The target is a tetratricopeptide repeat-containing protein from Pseudomonadota.

Target sequence: MTFKSIARNSLVTSILALCTPVFAAEPTIHEVYVAAEAGRYDEAQSMMDQVLLAHPNSATAHFVEAELLAKQGKFAAARLSLATAEQLSPGLPKVKPDAVRKLKSLLASGTAVESGR

Starting nanobody, numbered sequentially along the chain: QVQLVETGGGSVQAGDSLTLSCAASERTDGVRIIGWYRQVPGKEREPVAALSVSDGSTNYADSVEGRFTISRDNAKNTMYLRMSSLKPEDTAVYYCAALILLPGGGKKAYWGQGTQVTVSS

Here is the predicted structure of the unmutated complex.
Amino acid sequence: MTFKSIARNSLVTSILALCTPVFAAEPTIHEVYVAAEAGRYDEAQSMMDQVLLAHPNSATAHFVEAELLAKQGKFAAARLSLATAEQLSPGLPKVKPDAVRKLKSLLASGTAVESGR
Amino acid sequence: QVQLVETGGGSVQAGDSLTLSCAASERTDGVRIIGWYRQVPGKEREPVAALSVSDGSTNYADSVEGRFTISRDNAKNTMYLRMSSLKPEDTAVYYCAALILLPGGGKKAYWGQGTQVTVSS
């Protein structure tokens, strides 16, 4: 057994653990936010896809999807997800008004940036 | 519109194997994730297995890990759940599901109607 083999096995194990999200329990919205705030958008999106699969008619879930997409600069997709959330629950009464205003402000800024390319 | 149809459910004895199939009604190029869920009457629906299409990664509920295998055959638009070493606790209605990215950029979830699996001791 060589010193270098142990180190490489540990690195491969660590990479696999990072690439395989934990699905033992359904991801929570809190976990999605934590990953997104850390800039781990691939992980956040994987967790969000599971949430959307399990809860396709949750307006809150579609709203969080819109927030996640907007943080990634995917503004057209984010607007579609926000529209879905609003169609499922007009006015988004279960979403904090401040969160709705923040997202709409971000989407408006994204439109200005896209136009100014 | 995509429709998912489960087949392969039935009654088996503890320790038996069973493979569930879930066929999609049309070719789906935008599949993001596929999954199997189960529900026991009076309880909430729970996740069983998921497969991320982008990187092929899989995940399983702790209660089924090592016994169940999720897979997909893209050519047949079919996903599978191979269940081995079945236990009475695995008795439930099993649902397949898929999240699909639509051509307009939206995501939509599709669910099958469910198939009964009954495991007798």

Nothing here was measured in the lab, and every structure and effect described is a computed prediction.

The first design combined N to W at position 59 in CDR2 with A to G at positions 98 and 109 in CDR3. Predicted affinity was far lower than for the starting nanobody. The binder's N59 had only grazed the target's V22, F23 and A24, while its A98 brushed target L53 and its A109 rested against target P56. The variant had no reliable binding pose, so the loss could not be traced to any one mutation.

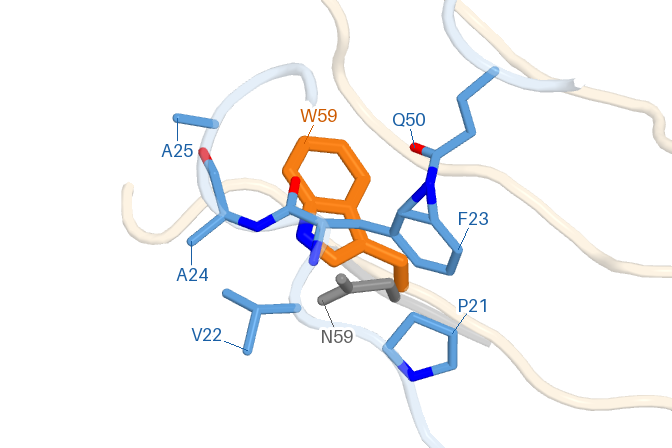
N to W at position 59, overlaid on the earlier pose near target V22, F23 and A24, with the old side chain in gray, the new one in orange and target residues in blue. In every panel, a dashed line is a polar contact in that particular model; only those that persist from model to model count as bonds in the text.

Changing I to V at position 33, in CDR1, increased predicted affinity, and this design became the running best. Valine lay against the same target residues as isoleucine had: D49, Q50 and L53. The slightly smaller branched side chain may have fitted more easily against this helix, though the contacts alone did not explain the gain.

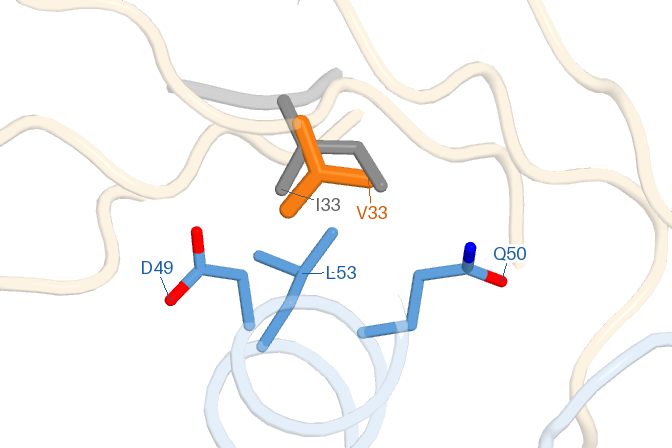
I to V at position 33, with target D49, Q50 and L53.

Next, N to W at position 59 was paired with G to L at position 105 in CDR3. Predicted affinity fell sharply. In the running best, N59 sat against the target's A25 and hydrogen-bonded to its Q50. Tryptophan lay against A25 and E26 but lost that bond. At position 105, glycine had skimmed the target's A77 and L80, whereas leucine found no stable contact. The binder also shifted on the target, perhaps to accommodate the added bulk.

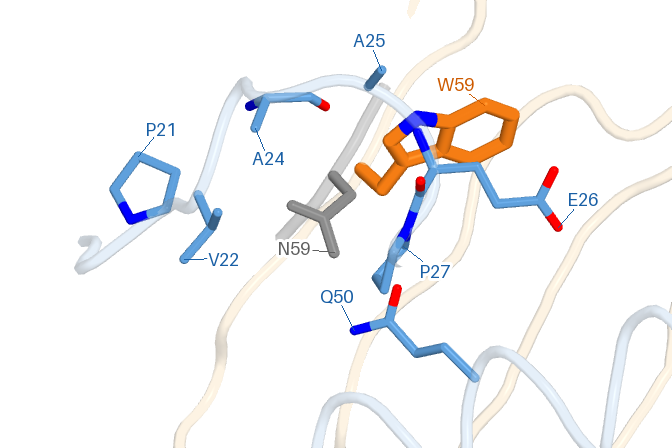
N to W at position 59, with target A25, E26 and Q50.

A design with D to Q at position 55 and N to Q at position 59, both in CDR2, plus A to F at position 97 in CDR3, had much lower predicted affinity. Beforehand, D55 had lightly touched the target's S46, N59 had bonded to its Q50, and A97 had sat against its L53. No dependable pose emerged. A phenyl ring might have crowded L53 where a methyl group fitted, but these mutations were not tested separately.

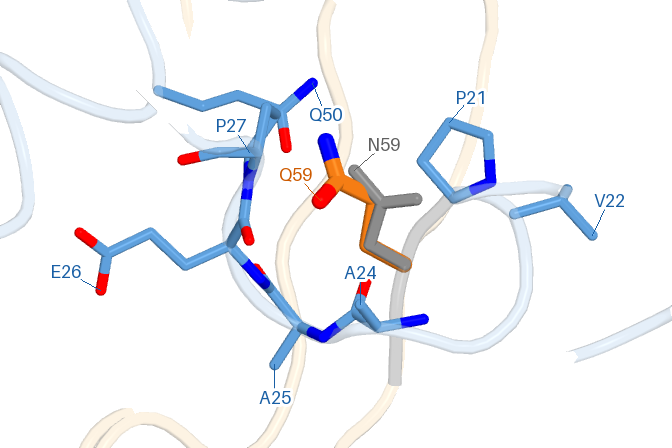
N to Q at position 59, overlaid on the earlier pose near target A25, E26 and Q50.

With S to F at position 52 in CDR2 and G to L at position 106 in CDR3, predicted affinity was higher, and both mutations were carried into a new running best. Serine had hydrogen-bonded to the target's S46, and phenylalanine instead lay across S46 and Q50. Leucine 106 lightly touched the target's L80 and T84, where glycine had just reached L80. As the pose shifted, the binder's W111 gained a hydrogen bond to the backbone of target L53, while its V33 and N59 lost their packing and hydrogen bond, respectively, with target Q50. Burying more nonpolar surface may have helped, but neither mutation could be credited alone.

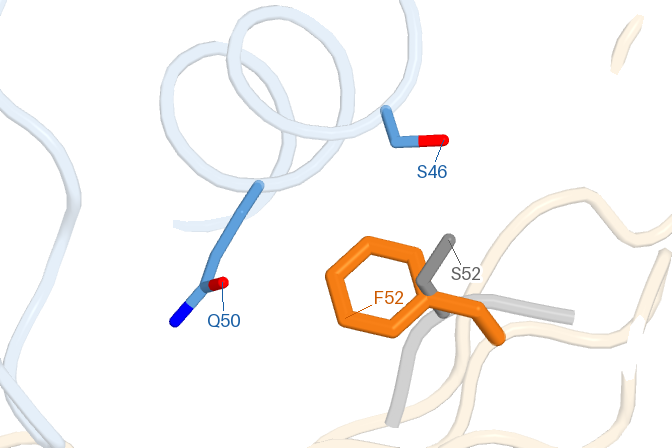
S to F at position 52, with target S46 and Q50.

The next design carried G to L at position 35 in CDR1, F to E at position 52 and G to A at position 105. The combination was predicted to be very harmful, and it yielded no trustworthy pose. G35 had been at the edge of the target's L53, and G105 at the edge of its A77 and L80, so both mutations added atoms close to the target. Glutamate also replaced the ring covering target S46 and Q50 with a negative charge, near a helix that already carried D49. Any of these might have contributed.

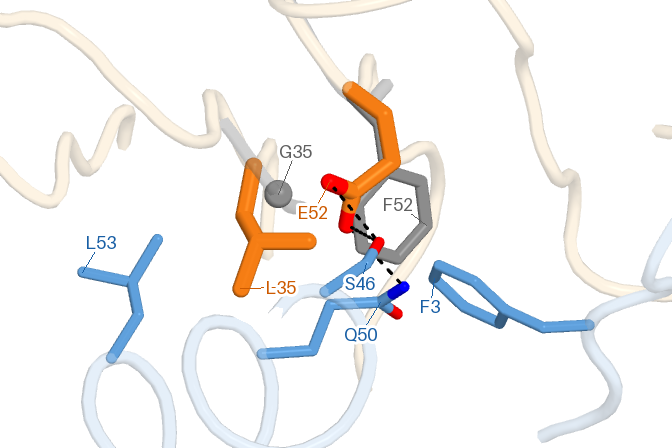
F to E at position 52 and G to L at position 35, with target S46, Q50 and L53.

V to R at position 33, together with K to A at position 107 in CDR3, greatly decreased predicted affinity. K107 had formed salt bridges with the target's D49 and E65. Arginine 33 took over those partners but gave up valine's contact with target L53, while alanine 107 touched target P56 and hydrogen-bonded through its backbone to target N57. The pose moved, separating the binder's P47, F52 and L99 from the target's A25, Q50 and D49, respectively. Supplying the positive charge from another loop apparently could not preserve the surrounding fit.

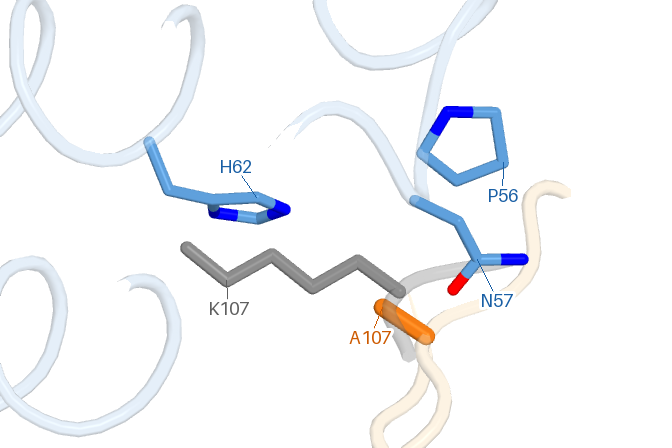
K to A at position 107, with the old binder overlaid on the new pose near target P56, N57 and H62.

On its own, G to I at position 105 lowered predicted affinity. Isoleucine settled against the target's L80, which glycine had only skimmed along with A77, so the added contact brought no benefit. Glycine permits backbone shapes that other residues resist, and CDR3 may have needed that freedom here. This would also fit the earlier designs carrying leucine or alanine at this position.

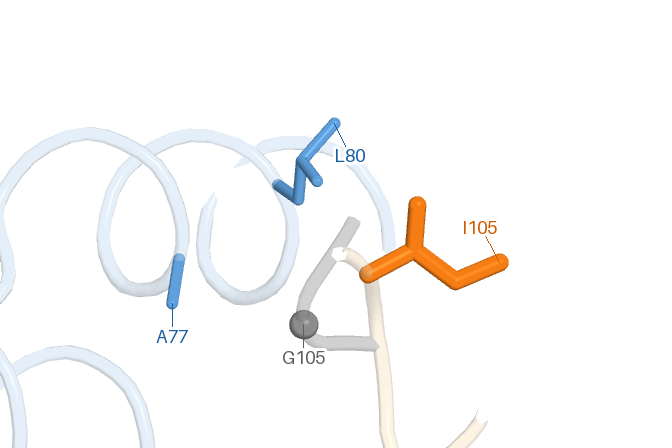
G to I at position 105, with target A77 and L80.

Predicted affinity was far lower after L to Y at position 106. Locally, tyrosine did more than leucine, pressing against the target's L80 and S81 and hydrogen-bonding to its T84. Elsewhere, the binder's W111 gained contact with target P56 but lost its hydrogen bond to the L53 backbone. The binder's A109 also came away from target L53, and its P47 from target A25. The larger ring seemed to win contacts at the edge of the interface at the expense of the center.

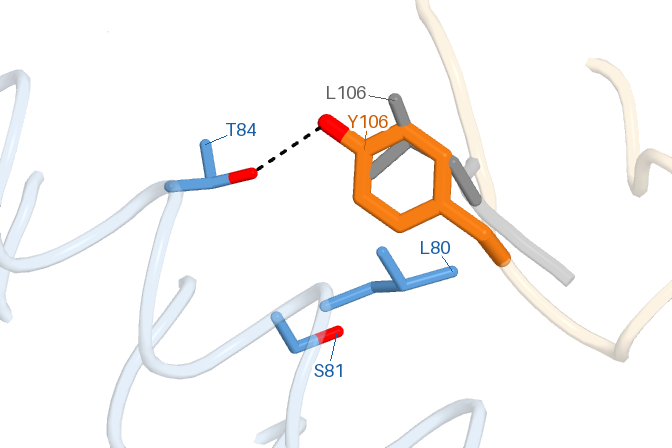
L to Y at position 106, with target L80, S81 and T84.

Replacing F with L at position 52 was predicted to be harmless, but it offered no clear gain and was not kept. Leucine held on to the target's Q50 and let go of S46, while the binder's N59 recovered its hydrogen bond to Q50. That trade may have evened out, suggesting that an aromatic ring was not essential here.

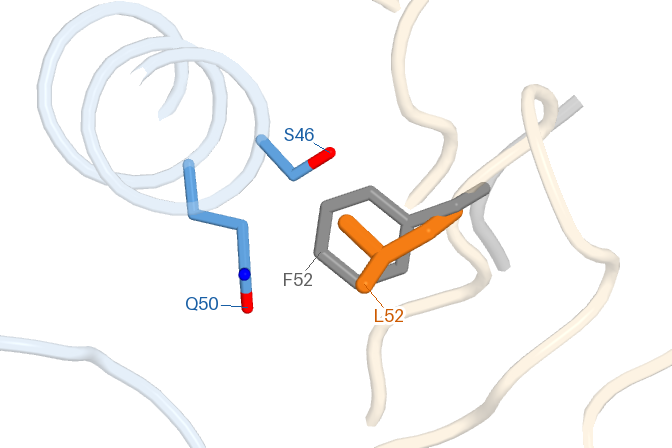
F to L at position 52, with target S46 and Q50.

V to N at position 33 left predicted affinity about the same, and valine stayed in the running best. Asparagine remained against the target's D49 and added a hydrogen bond to its backbone, but no longer touched L53. The binder's Y37 also lost contact with target L53, as did its P47 with target A25. The new polar bond may have just offset the lost packing.

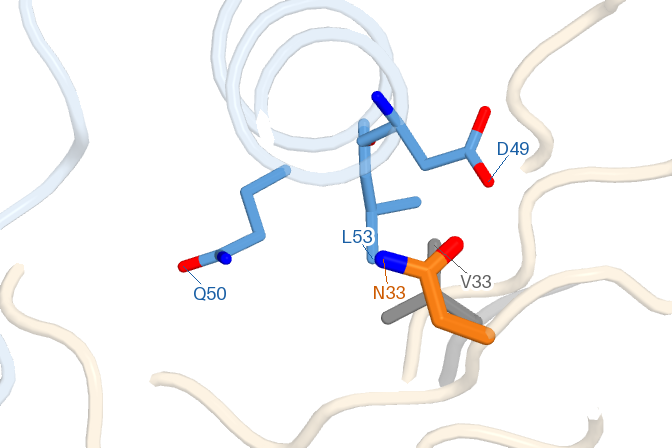
V to N at position 33, with target D49, Q50 and L53.

Next door in CDR1, R to S at position 32 decreased predicted affinity. Arginine had lain against the target's D49 and formed a salt bridge with it. Serine still hydrogen-bonded to D49, but a short, neutral side chain was probably a poor substitute for a long, positively charged one beside this acid.

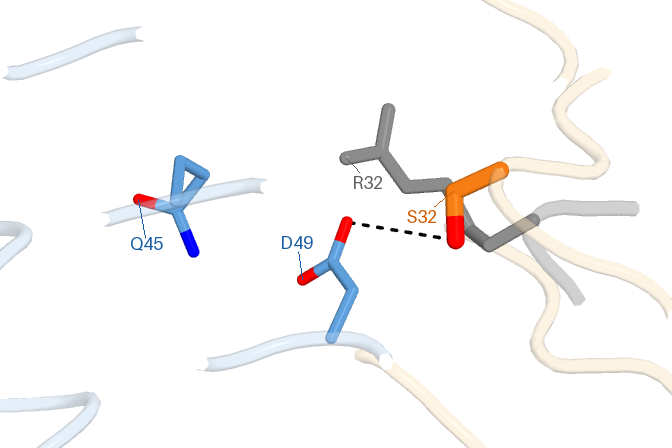
R to S at position 32, with target Q45 and D49.

Two CDR3 mutations, L to Y at position 99 and L to I at position 106, gave much lower predicted affinity. Tyrosine met the same target residues as leucine had, D49, L52 and L53, but the pose shifted, and isoleucine 106 did not keep the light contact with target L80 and T84. The larger, more polar ring may have fitted poorly at position 99, although the change in branching at position 106 could also have mattered.

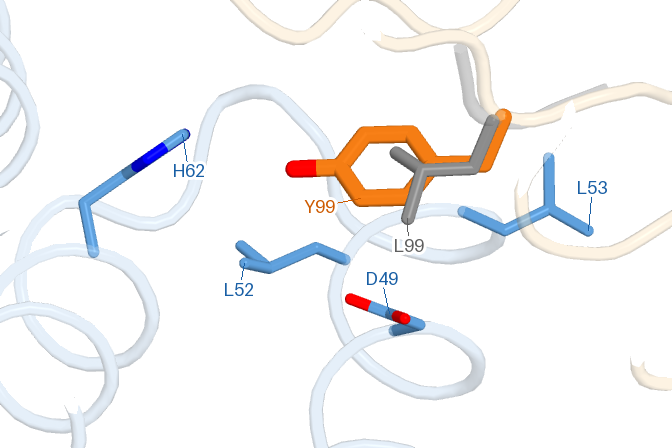
L to Y at position 99, with target D49, L52 and L53.

Another design joined T to V at position 28 and I to V at position 34, both in CDR1, with L to E at position 101 in CDR3. Predicted affinity increased, and all three were kept in the new running best. Positions 28 and 101 had no lasting contact with the target before or after, and position 34 only brushed its L53 throughout. The binder's framework residue P47 did gain contact with target E26. The mutations may have acted indirectly through loop shape, but their own contacts did not account for the result.

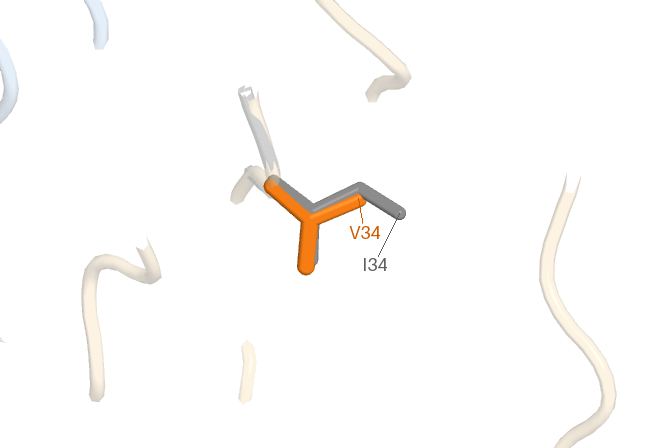
I to V at position 34, with the old binder overlaid on the new pose and no target residue close enough to be drawn.

Combining F to L at position 52 with L to A at position 99 was predicted to be strongly harmful. Leucine 52 again kept the target's Q50 and lost S46, and the binder's V33 regained contact with Q50. Alanine 99 reached only target L53, leaving D49 and L52 behind. Since the mutation at position 52 had been tolerated alone in an earlier design, the lost packing at position 99 was the likelier cause.

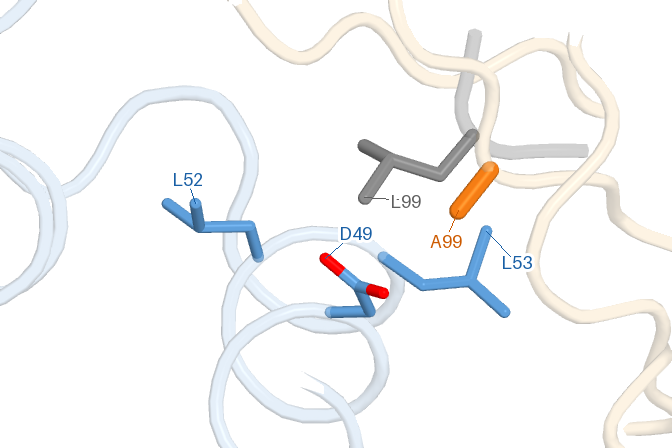
L to A at position 99, with target D49, L52 and L53.

When F to L at position 52 came with L to F at position 99, predicted affinity again dropped steeply. No credible pose was found, so there were no new contacts to compare. Position 99 was once more the main suspect. Taken with the tyrosine and alanine designs, this suggested that the space beside the target's D49, L52 and L53 suited leucine better than either a ring or a methyl group.

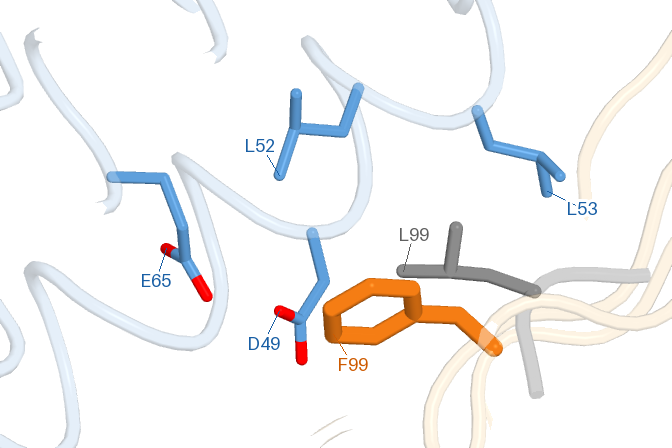
L to F at position 99, with target D49, L52, L53 and E65.

The best design overall carried T to V at position 28, I to V at positions 33 and 34, S to F at position 52, L to E at position 101 and G to L at position 106. Its predicted affinity was far higher than that of the starting nanobody, and its interface was modelled with confidence.

Final sequence: QVQLVETGGGSVQAGDSLTLSCAASERVDGVRVVGWYRQVPGKEREPVAALFVSDGSTNYADSVEGRFTISRDNAKNTMYLRMSSLKPEDTAVYYCAALIELPGGLKKAYWGQGTQVTVSS

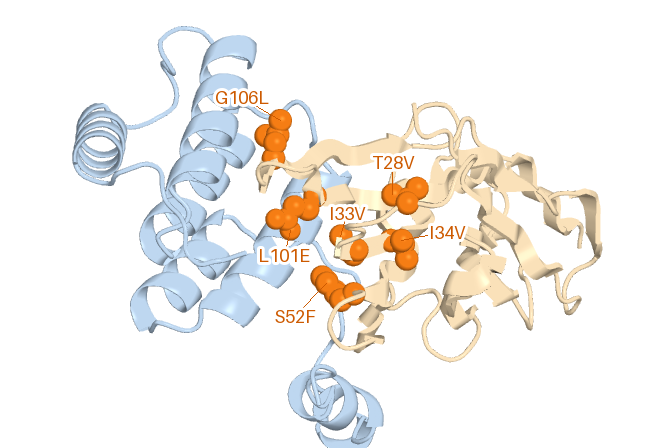
The final complex, with the target in pale blue, the binder in pale orange and the side chains that differ from the start as orange spheres.

The predictions favored a binder that closely surrounded the target's L53. The binder's V33, Y37, A97, L99 and A109 all lay against that leucine, and its W111 hydrogen-bonded to the leucine's backbone. Leucine was the preferred side chain at position 99, while position 33 did well with a compact valine or asparagine. The target's acids called for positive charge, supplied by the binder's R32 to D49 and its K107 to both D49 and E65. Toward the edges, the predictions favored phenylalanine or leucine at position 52 against target Q50, leucine at position 106 against target L80, and glycine at position 105.

They disfavored removing the charge at position 32, moving it from position 107 to 33, placing alanine or an aromatic ring at position 99, and adding bulk at position 105 or a tyrosine at 106, though several of these were tried only alongside other mutations. Extra contacts at the rim did not raise predicted affinity when they came at the cost of the fit around the target's L53.